Scientist: The target is bacterial translation initiation factor IF-1: MSKKDVIRARGEVTEVLPDSMYRVKLDNDHDALCVASGRMRKNFIRVVVGDRVVVEFSPYDLTRGRIVYRET

The starting binder is an antibody Fv: VH: QVQLQQSGPRLVRPSQTLSLTCAISGDSDPDTINWDSWIRQSPSRGLEWLGRTIVRSRRYDDYAVSVKSRITVNPDTSRNQFTLQLNSVTPEDTALYYCARISITSSSFIPAFQYWGQGTLVTVSS VL: QSALTQPASVSGSPGQSITISCTGTSSDIGGNLFVSWYQQHPDKAPKVLLYEVSKRPSGVSSRFSGSKSGNTASLTISGLQAEDQADYHCSSYDSSGLEVFGGGTKLTVL

The two are predicted to dock like this:
Amino acid sequence: MSKKDVIRARGEVTEVLPDSMYRVKLDNDHDALCVASGRMRKNFIRVVVGDRVVVEFSPYDLTRGRIVYRET
Amino acid sequence: QVQLQQSGPRLVRPSQTLSLTCAISGDSDPDTINWDSWIRQSPSRGLEWLGRTIVRSRRYDDYAVSVKSRITVNPDTSRNQFTLQLNSVTPEDTALYYCARISITSSSFIPAFQYWGQGTLVTVSS
Amino acid sequence: QSALTQPASVSGSPGQSITISCTGTSSDIGGNLFVSWYQQHPDKAPKVLLYEVSKRPSGVSSRFSGSKSGNTASLTISGLQAEDQADYHCSSYDSSGLEVFGGGTKLTVL
Repeated sequence: MSKKDVIRARGEVTEVLPDSMYRVKLDNDHDALCVASGRMRKNFIRVVVGDRVVVEFSPYDLTRGRIVYRET
Repeated sequence: QVQLQQSGPRLVRPSQTLSLTCAISGDSDPDTINWDSWIRQSPSRGLEWLGRTIVRSRRYDDYAVSVKSRITVNPDTSRNQFTLQLNSVTPEDTALYYCARISITSSSFIPAFQYWGQGTLVTVSS
Repeated sequence: QSALTQPASVSGSPGQSITISCTGTSSDIGGNLFVSWYQQHPDKAPKVLLYEVSKRPSGVSSRFSGSKSGNTASLTISGLQAEDQADYHCSSYDSSGLEVFGGGTKLTVL
């Protein structure tokens, strides 16, 4: 999927869920259900409540976001 | 401000193809993701979503199971339009047809049909 | 036979509160946050009232509120007014990402 195809938004992690899932309150007011990206999982990047993150959505599935970056 | 304007015939004979056009004006944000749909309404069935097209680097289409074998929703980005093609119509396809759009940006995430055409009453009859 | 079940009609008097239900399954209403409500006056296109269960777009009165529990979403209209007399439709996505609508509810303000 091309970089131009995704919606990218920032937000704050509000809940850590089982199976590497998270709830993120996005700055655009969307309450997103997210997974950590494969890259983040491979690099053992932990995500906790209160972290600022960047989330991507595919253009055809708005129900699931992917956390691609944790802001430091 | 985004506006959707419909056009197309109001009478179609059984077995023919129903074709409707939705012209979009006021859209100026190229980073918006648009879900462009056709939705029809009848007294017996209420609102019935038929299908959509999403145009990015490629095209993503989805259709309701009830019409999947007969429907195509075609984008025409050069004219800022999209069309409904419903083949092999019967009197059960008589309905008020709407085009409708969901628009999503990084700053505005409203996954609901905020934009609707004016509606086209299509009668399928001999 | 709409995918989501709404009562065919409800009624209330000015100033009262009413609730319209929308029942689906764990594959749609129960499985995601994408529940929307639309108001439709006679001879007009639907207008979004609520999205994501309970969120109001700009310009929609706070008299309209929404919730869900399990497989049932609810629209509540408080302080009923004559102009609230309209048809009301719920919608969601199914497990395949397709849009599904309720059968519609006619609200009569007495």

Where do they meet?

Colleague: Numbering each chain sequentially, VH covers target D5, I7, N28, F57, P59, Y60 and L62. VL sits by target K25, D29 to D31, L62 and T63. All structures and outcomes here are computed predictions, untested by experiment.

Scientist: VH F109 rests against target N28, H30, F57 and L62, and VL F34 against target H30, L62 and T63. Does VH F109L with VL F34Y leave binding better or worse?

Colleague: Far worse, by prediction. No reliable pose emerges. Both mutations may disturb the packing around target H30 and L62, but their effects can't be separated.

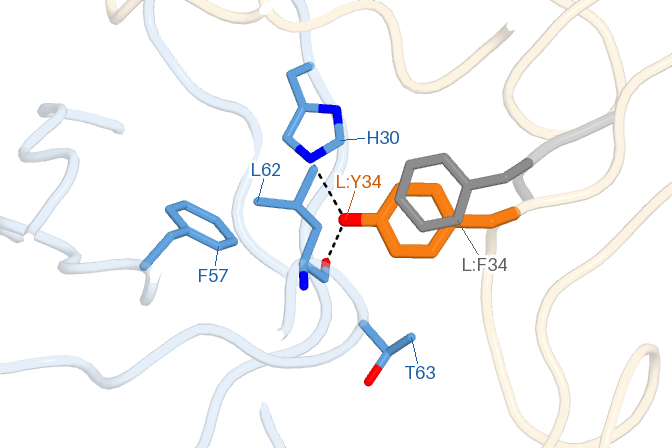
VL F34Y beside target H30, F57, L62 and T63, with the old side chain gray, the new orange and the target blue. The close-ups each come from a single predicted structure, whose polar contacts are dashed; a bond that most other predictions lack is treated as absent in the text.

Scientist: VH P111 only grazes target L62. Does the antibody attach better after VH P111W?

Colleague: No, it is predicted to attach far less well. Its placement becomes uncertain. Tryptophan may be too bulky, or proline may shape CDR-H3.

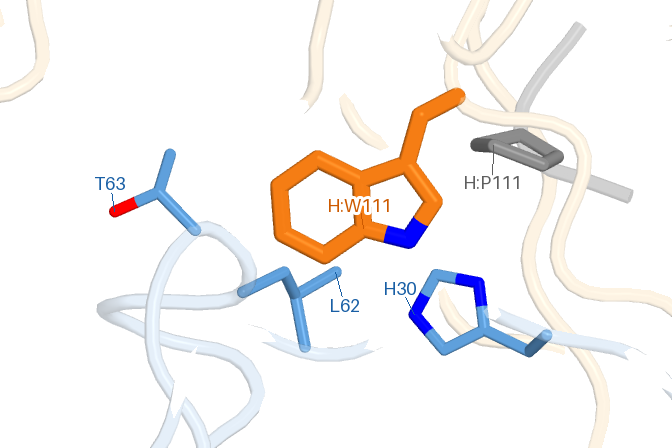
VH P111W with target H30, L62 and T63.

Scientist: The backbone of VH S106 hydrogen-bonds to target N28. Does VH S106V make a better binder?

Colleague: No, a much worse one in the model, with no dependable contacts to read. Valine's branched side chain may crowd this spot or distort the backbone.

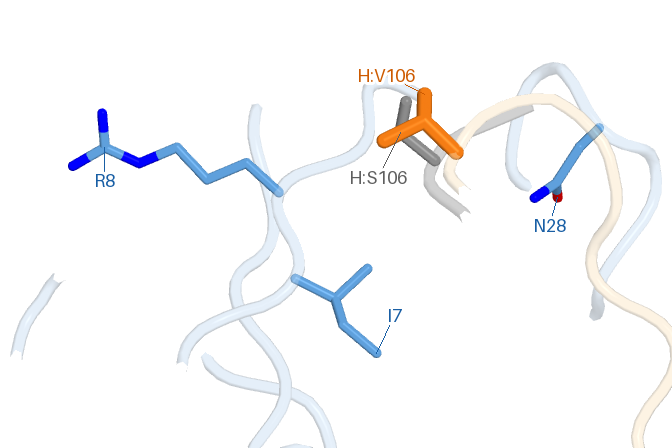
VH S106V with target I7, R8 and N28.

Scientist: VL K55 forms a salt bridge with target D31 and a hydrogen bond to the target D29 backbone, near the like charge of target K25. Is VL K55H likely to hurt?

Colleague: Yes, predicted binding suffers badly, and no convincing complex forms. Histidine, shorter and mostly neutral, probably can't supply lysine's reach and charge.

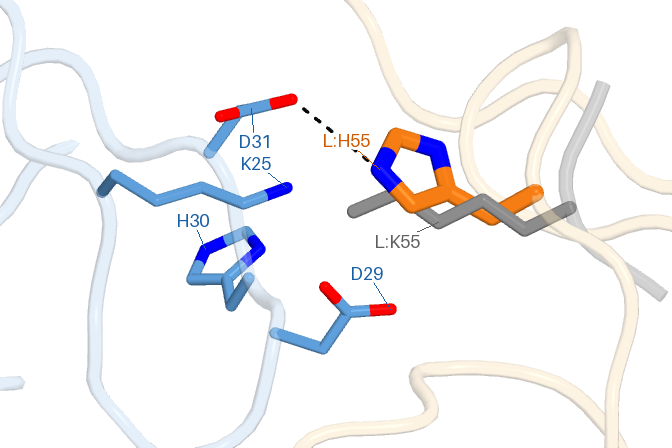
VL K55H with target K25, D29, H30 and D31.

Scientist: At that same salt bridge, does VL K55R retain, exceed or fall short of the parent sequence's binding?

Colleague: It is predicted to fall far short, again without a trustworthy pose. Arginine keeps the charge, so lysine's size and shape probably matter too.

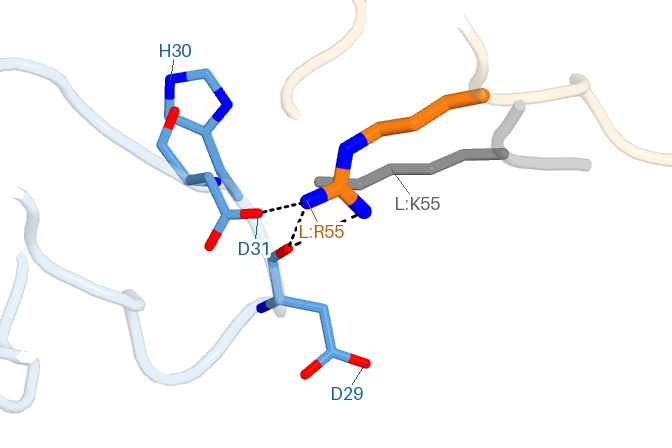
VL K55R with target D29, H30 and D31.

Scientist: VH S107 just brushes target N28. Is binding better or worse with VH S107A?

Colleague: Better in the prediction, so this becomes the parent sequence. Alanine brushes target N28 just as lightly, and the contacts don't explain the gain.

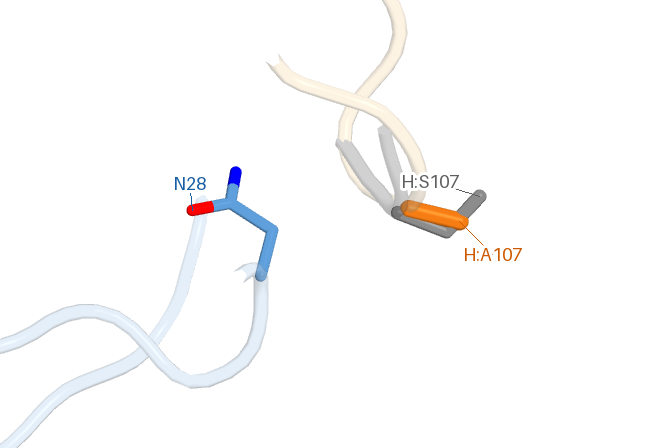
VH S107A with target N28.

Scientist: VH S57 hydrogen-bonds to target D5 through both backbone and side chain. Does VH S57A improve attachment?

Colleague: No, modelled attachment weakens. Alanine keeps the backbone bond and rests against D5, while VH R56 gains a salt bridge to that aspartate and VH I54 leaves target P59. Losing the hydroxyl's bond probably outweighs the gains.

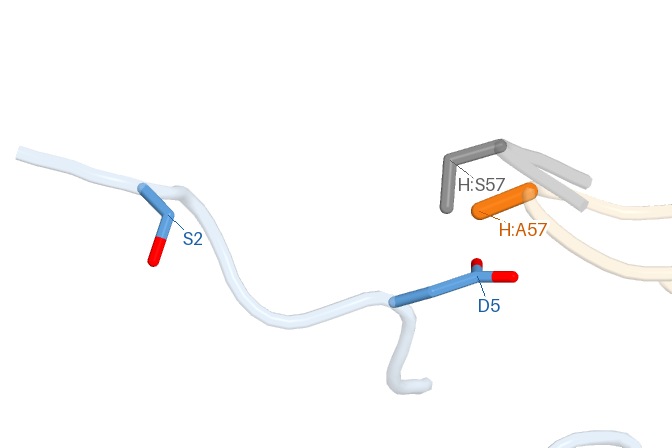
VH S57A with target S2 and D5.

Scientist: Back to the VL F34 ring, against target H30, L62 and T63. Does VL F34A make a better binder?

Colleague: No, a far worse one is predicted. Alanine makes no lasting target contact, suggesting that the ring fills space a methyl group can't.

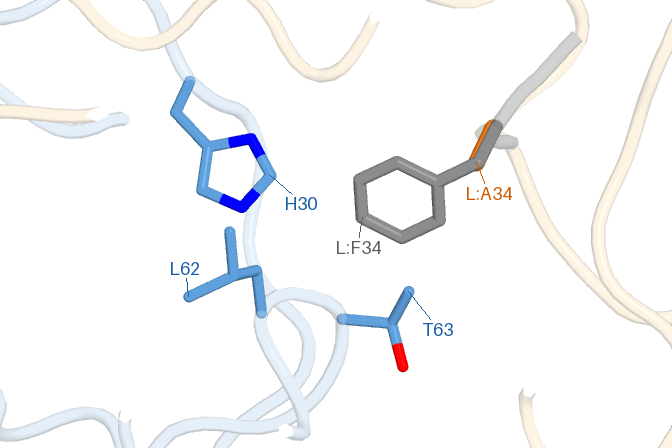
VL F34A with target H30, L62 and T63.

Scientist: VH Y60 hydrogen-bonds to target D5 and lies against target P59 and Y60. VH F109 meets target N28, H30, F57 and L62. Is VH Y60P with VH F109Y likely to hurt?

Colleague: Yes, severely, according to the model, which finds no reliable arrangement. Proline may distort CDR-H2, or the added hydroxyl may suit a largely nonpolar patch poorly. Either mutation could be responsible.

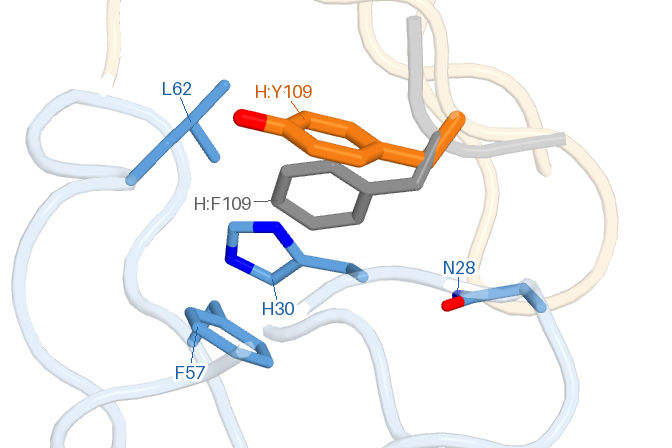
VH F109Y laid onto the earlier design's pose, with target N28, H30, F57 and L62.

Scientist: VH Y60R replaces that same tyrosine, and VL P57L changes a residue with no steady target contact. Together, do they retain, exceed or fall short of the parent sequence's binding?

Colleague: They exceed it in the prediction, and both carry forward. VH R60 touches target Y60. VH R56 gains a salt bridge to target D5 and contact with target Y60, and VH S57 settles against D5. However, VH W35 and I54 lose their packing against target P59, and VL F34 leaves target L62. The CDR-H2 rearrangement may help, but neither mutation can be credited alone.

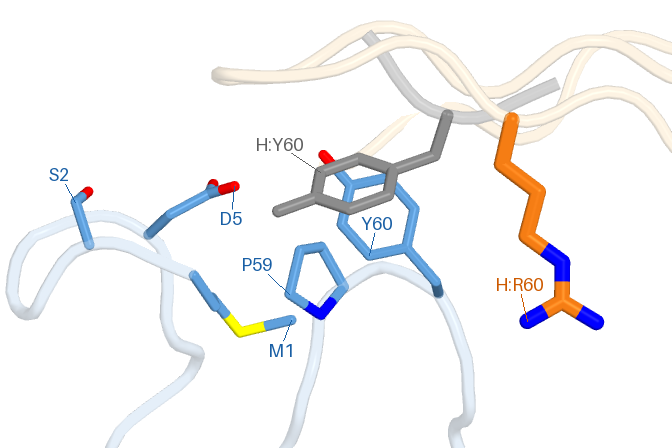
VH Y60R with target M1, S2, D5, P59 and Y60.

Scientist: VL L33 hardly reaches target R23. Does VL L33N leave binding better or worse?

Colleague: Computed binding is better, and the mutation joins the parent sequence. Asparagine has no persistent target contact, but VL Y93 now meets target T63, while VH R56 loses its packing against target D5. The benefit may be indirect, through the seating of the VL loops.

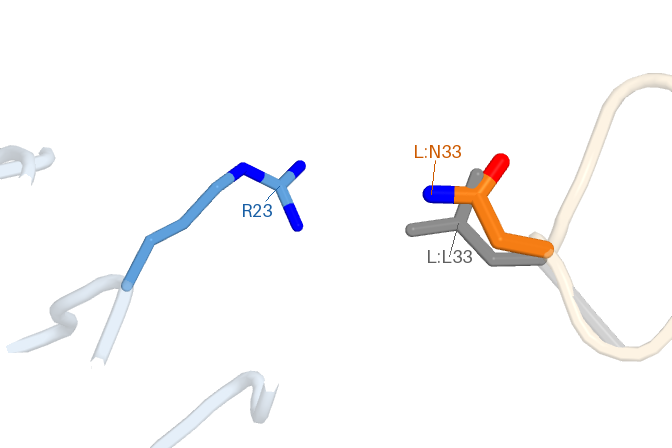
VL L33N with target R23.

Scientist: VH T105 skims target I7 and N28. VH S106 now hydrogen-bonds to the target R8 backbone as well as to target N28. Does VH T105S with VH S106A attach better?

Colleague: No, predicted attachment is about as before, so the parent sequence stays. Serine skims the same residues, alanine keeps only the backbone bond to N28, and VH R56 regains packing against target D5. The R8 bond seems dispensable.

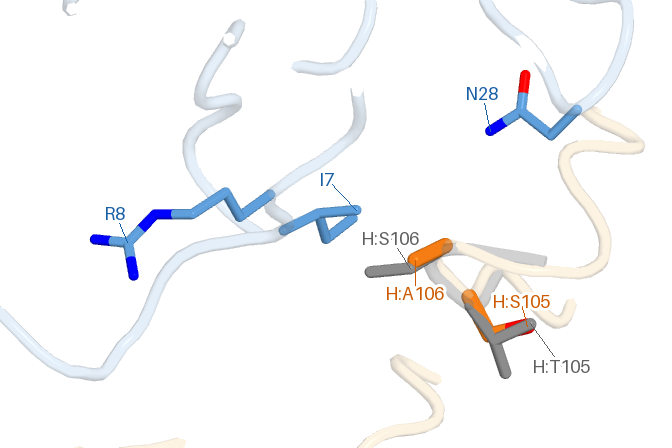
VH T105S and VH S106A with target I7, R8 and N28.

Scientist: Does VH T105S alone, at that light contact with target I7 and N28, make a better binder?

Colleague: No, it's essentially no different in the model. The glancing contacts persist, so threonine's methyl probably adds little.

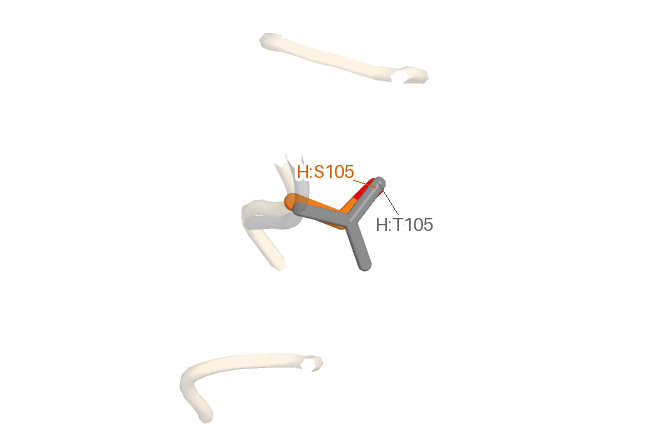
Close-up of VH T105S.

Scientist: VH I54 leans on target Y60. Is VH I54L likely to hurt?

Colleague: Yes, it is expected to weaken binding. Leucine reaches both target P59 and Y60, VH R56 packs against target D5, and VH R60 hydrogen-bonds to the target Y60 backbone. Yet VH W35 loses target L62, a hydrophobic contact that may be worth more than those additions.

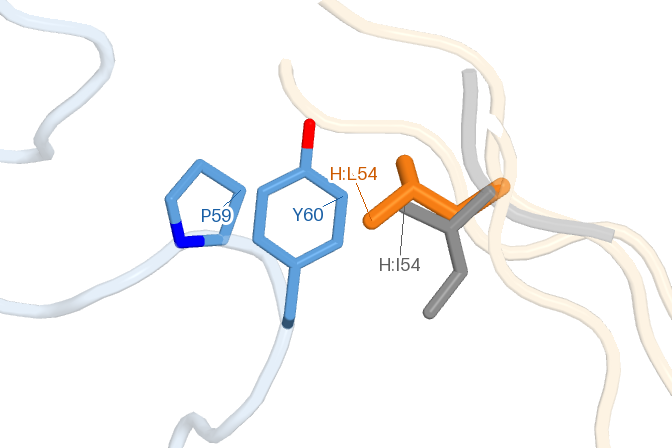
VH I54L with target P59 and Y60.

Scientist: VH S106 still bonds to target R8 and N28. Does VH S106A alone retain, exceed or fall short of the parent sequence's binding?

Colleague: It is predicted to retain it, and isn't carried forward. The R8 bond goes and the backbone bond to N28 stays. Given the valine variant, small size seems more important than the hydroxyl.

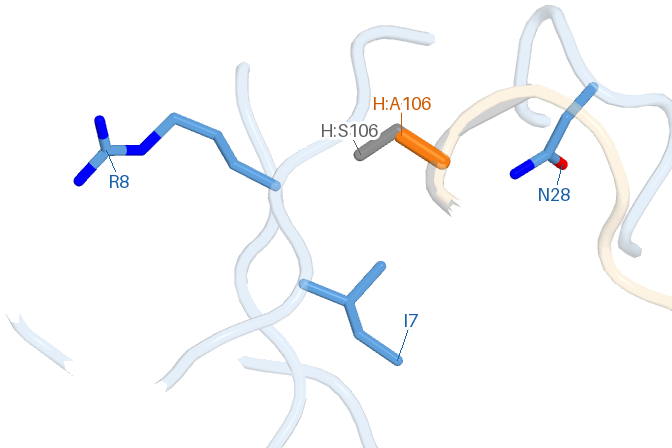
VH S106A with target I7, R8 and N28.

Scientist: Which design is best overall?

Colleague: The one with VH S107A, VH Y60R, VL L33N and VL P57L, which has a confidently modelled interface and is predicted to bind far better than the start: VH: QVQLQQSGPRLVRPSQTLSLTCAISGDSDPDTINWDSWIRQSPSRGLEWLGRTIVRSRRRDDYAVSVKSRITVNPDTSRNQFTLQLNSVTPEDTALYYCARISITSASFIPAFQYWGQGTLVTVSS VL: QSALTQPASVSGSPGQSITISCTGTSSDIGGNNFVSWYQQHPDKAPKVLLYEVSKRLSGVSSRFSGSKSGNTASLTISGLQAEDQADYHCSSYDSSGLEVFGGGTKLTVL

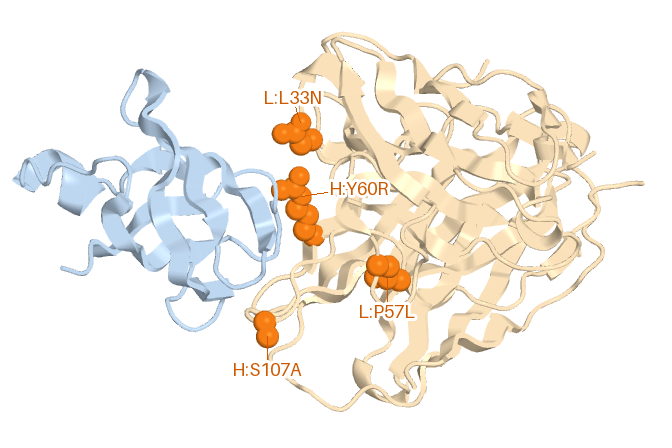
The final complex, with the target pale blue, the binder pale orange and side chains that differ from the start as orange spheres.

Scientist: So what does this target want from a binder?

Colleague: The predictions favor a hydrophobic center: phenylalanines at VH 109 and VL 34 around target H30, with VH W35, I104 and F109 against target L62. Beside target Y60, they prefer isoleucine to leucine at VH 54. For polar contacts, they favor lysine at VL 55 facing target D31, serine at VH 57 facing target D5, and a small residue at VH 106 whose backbone meets target N28. They also favor alanine at VH 107, asparagine at VL 33, and VH R60 paired with VL L57.

They argue against bulk at VH 106 or 111, removing the VL F34 ring, and assuming that a similar side chain or additional contacts will preserve the fit.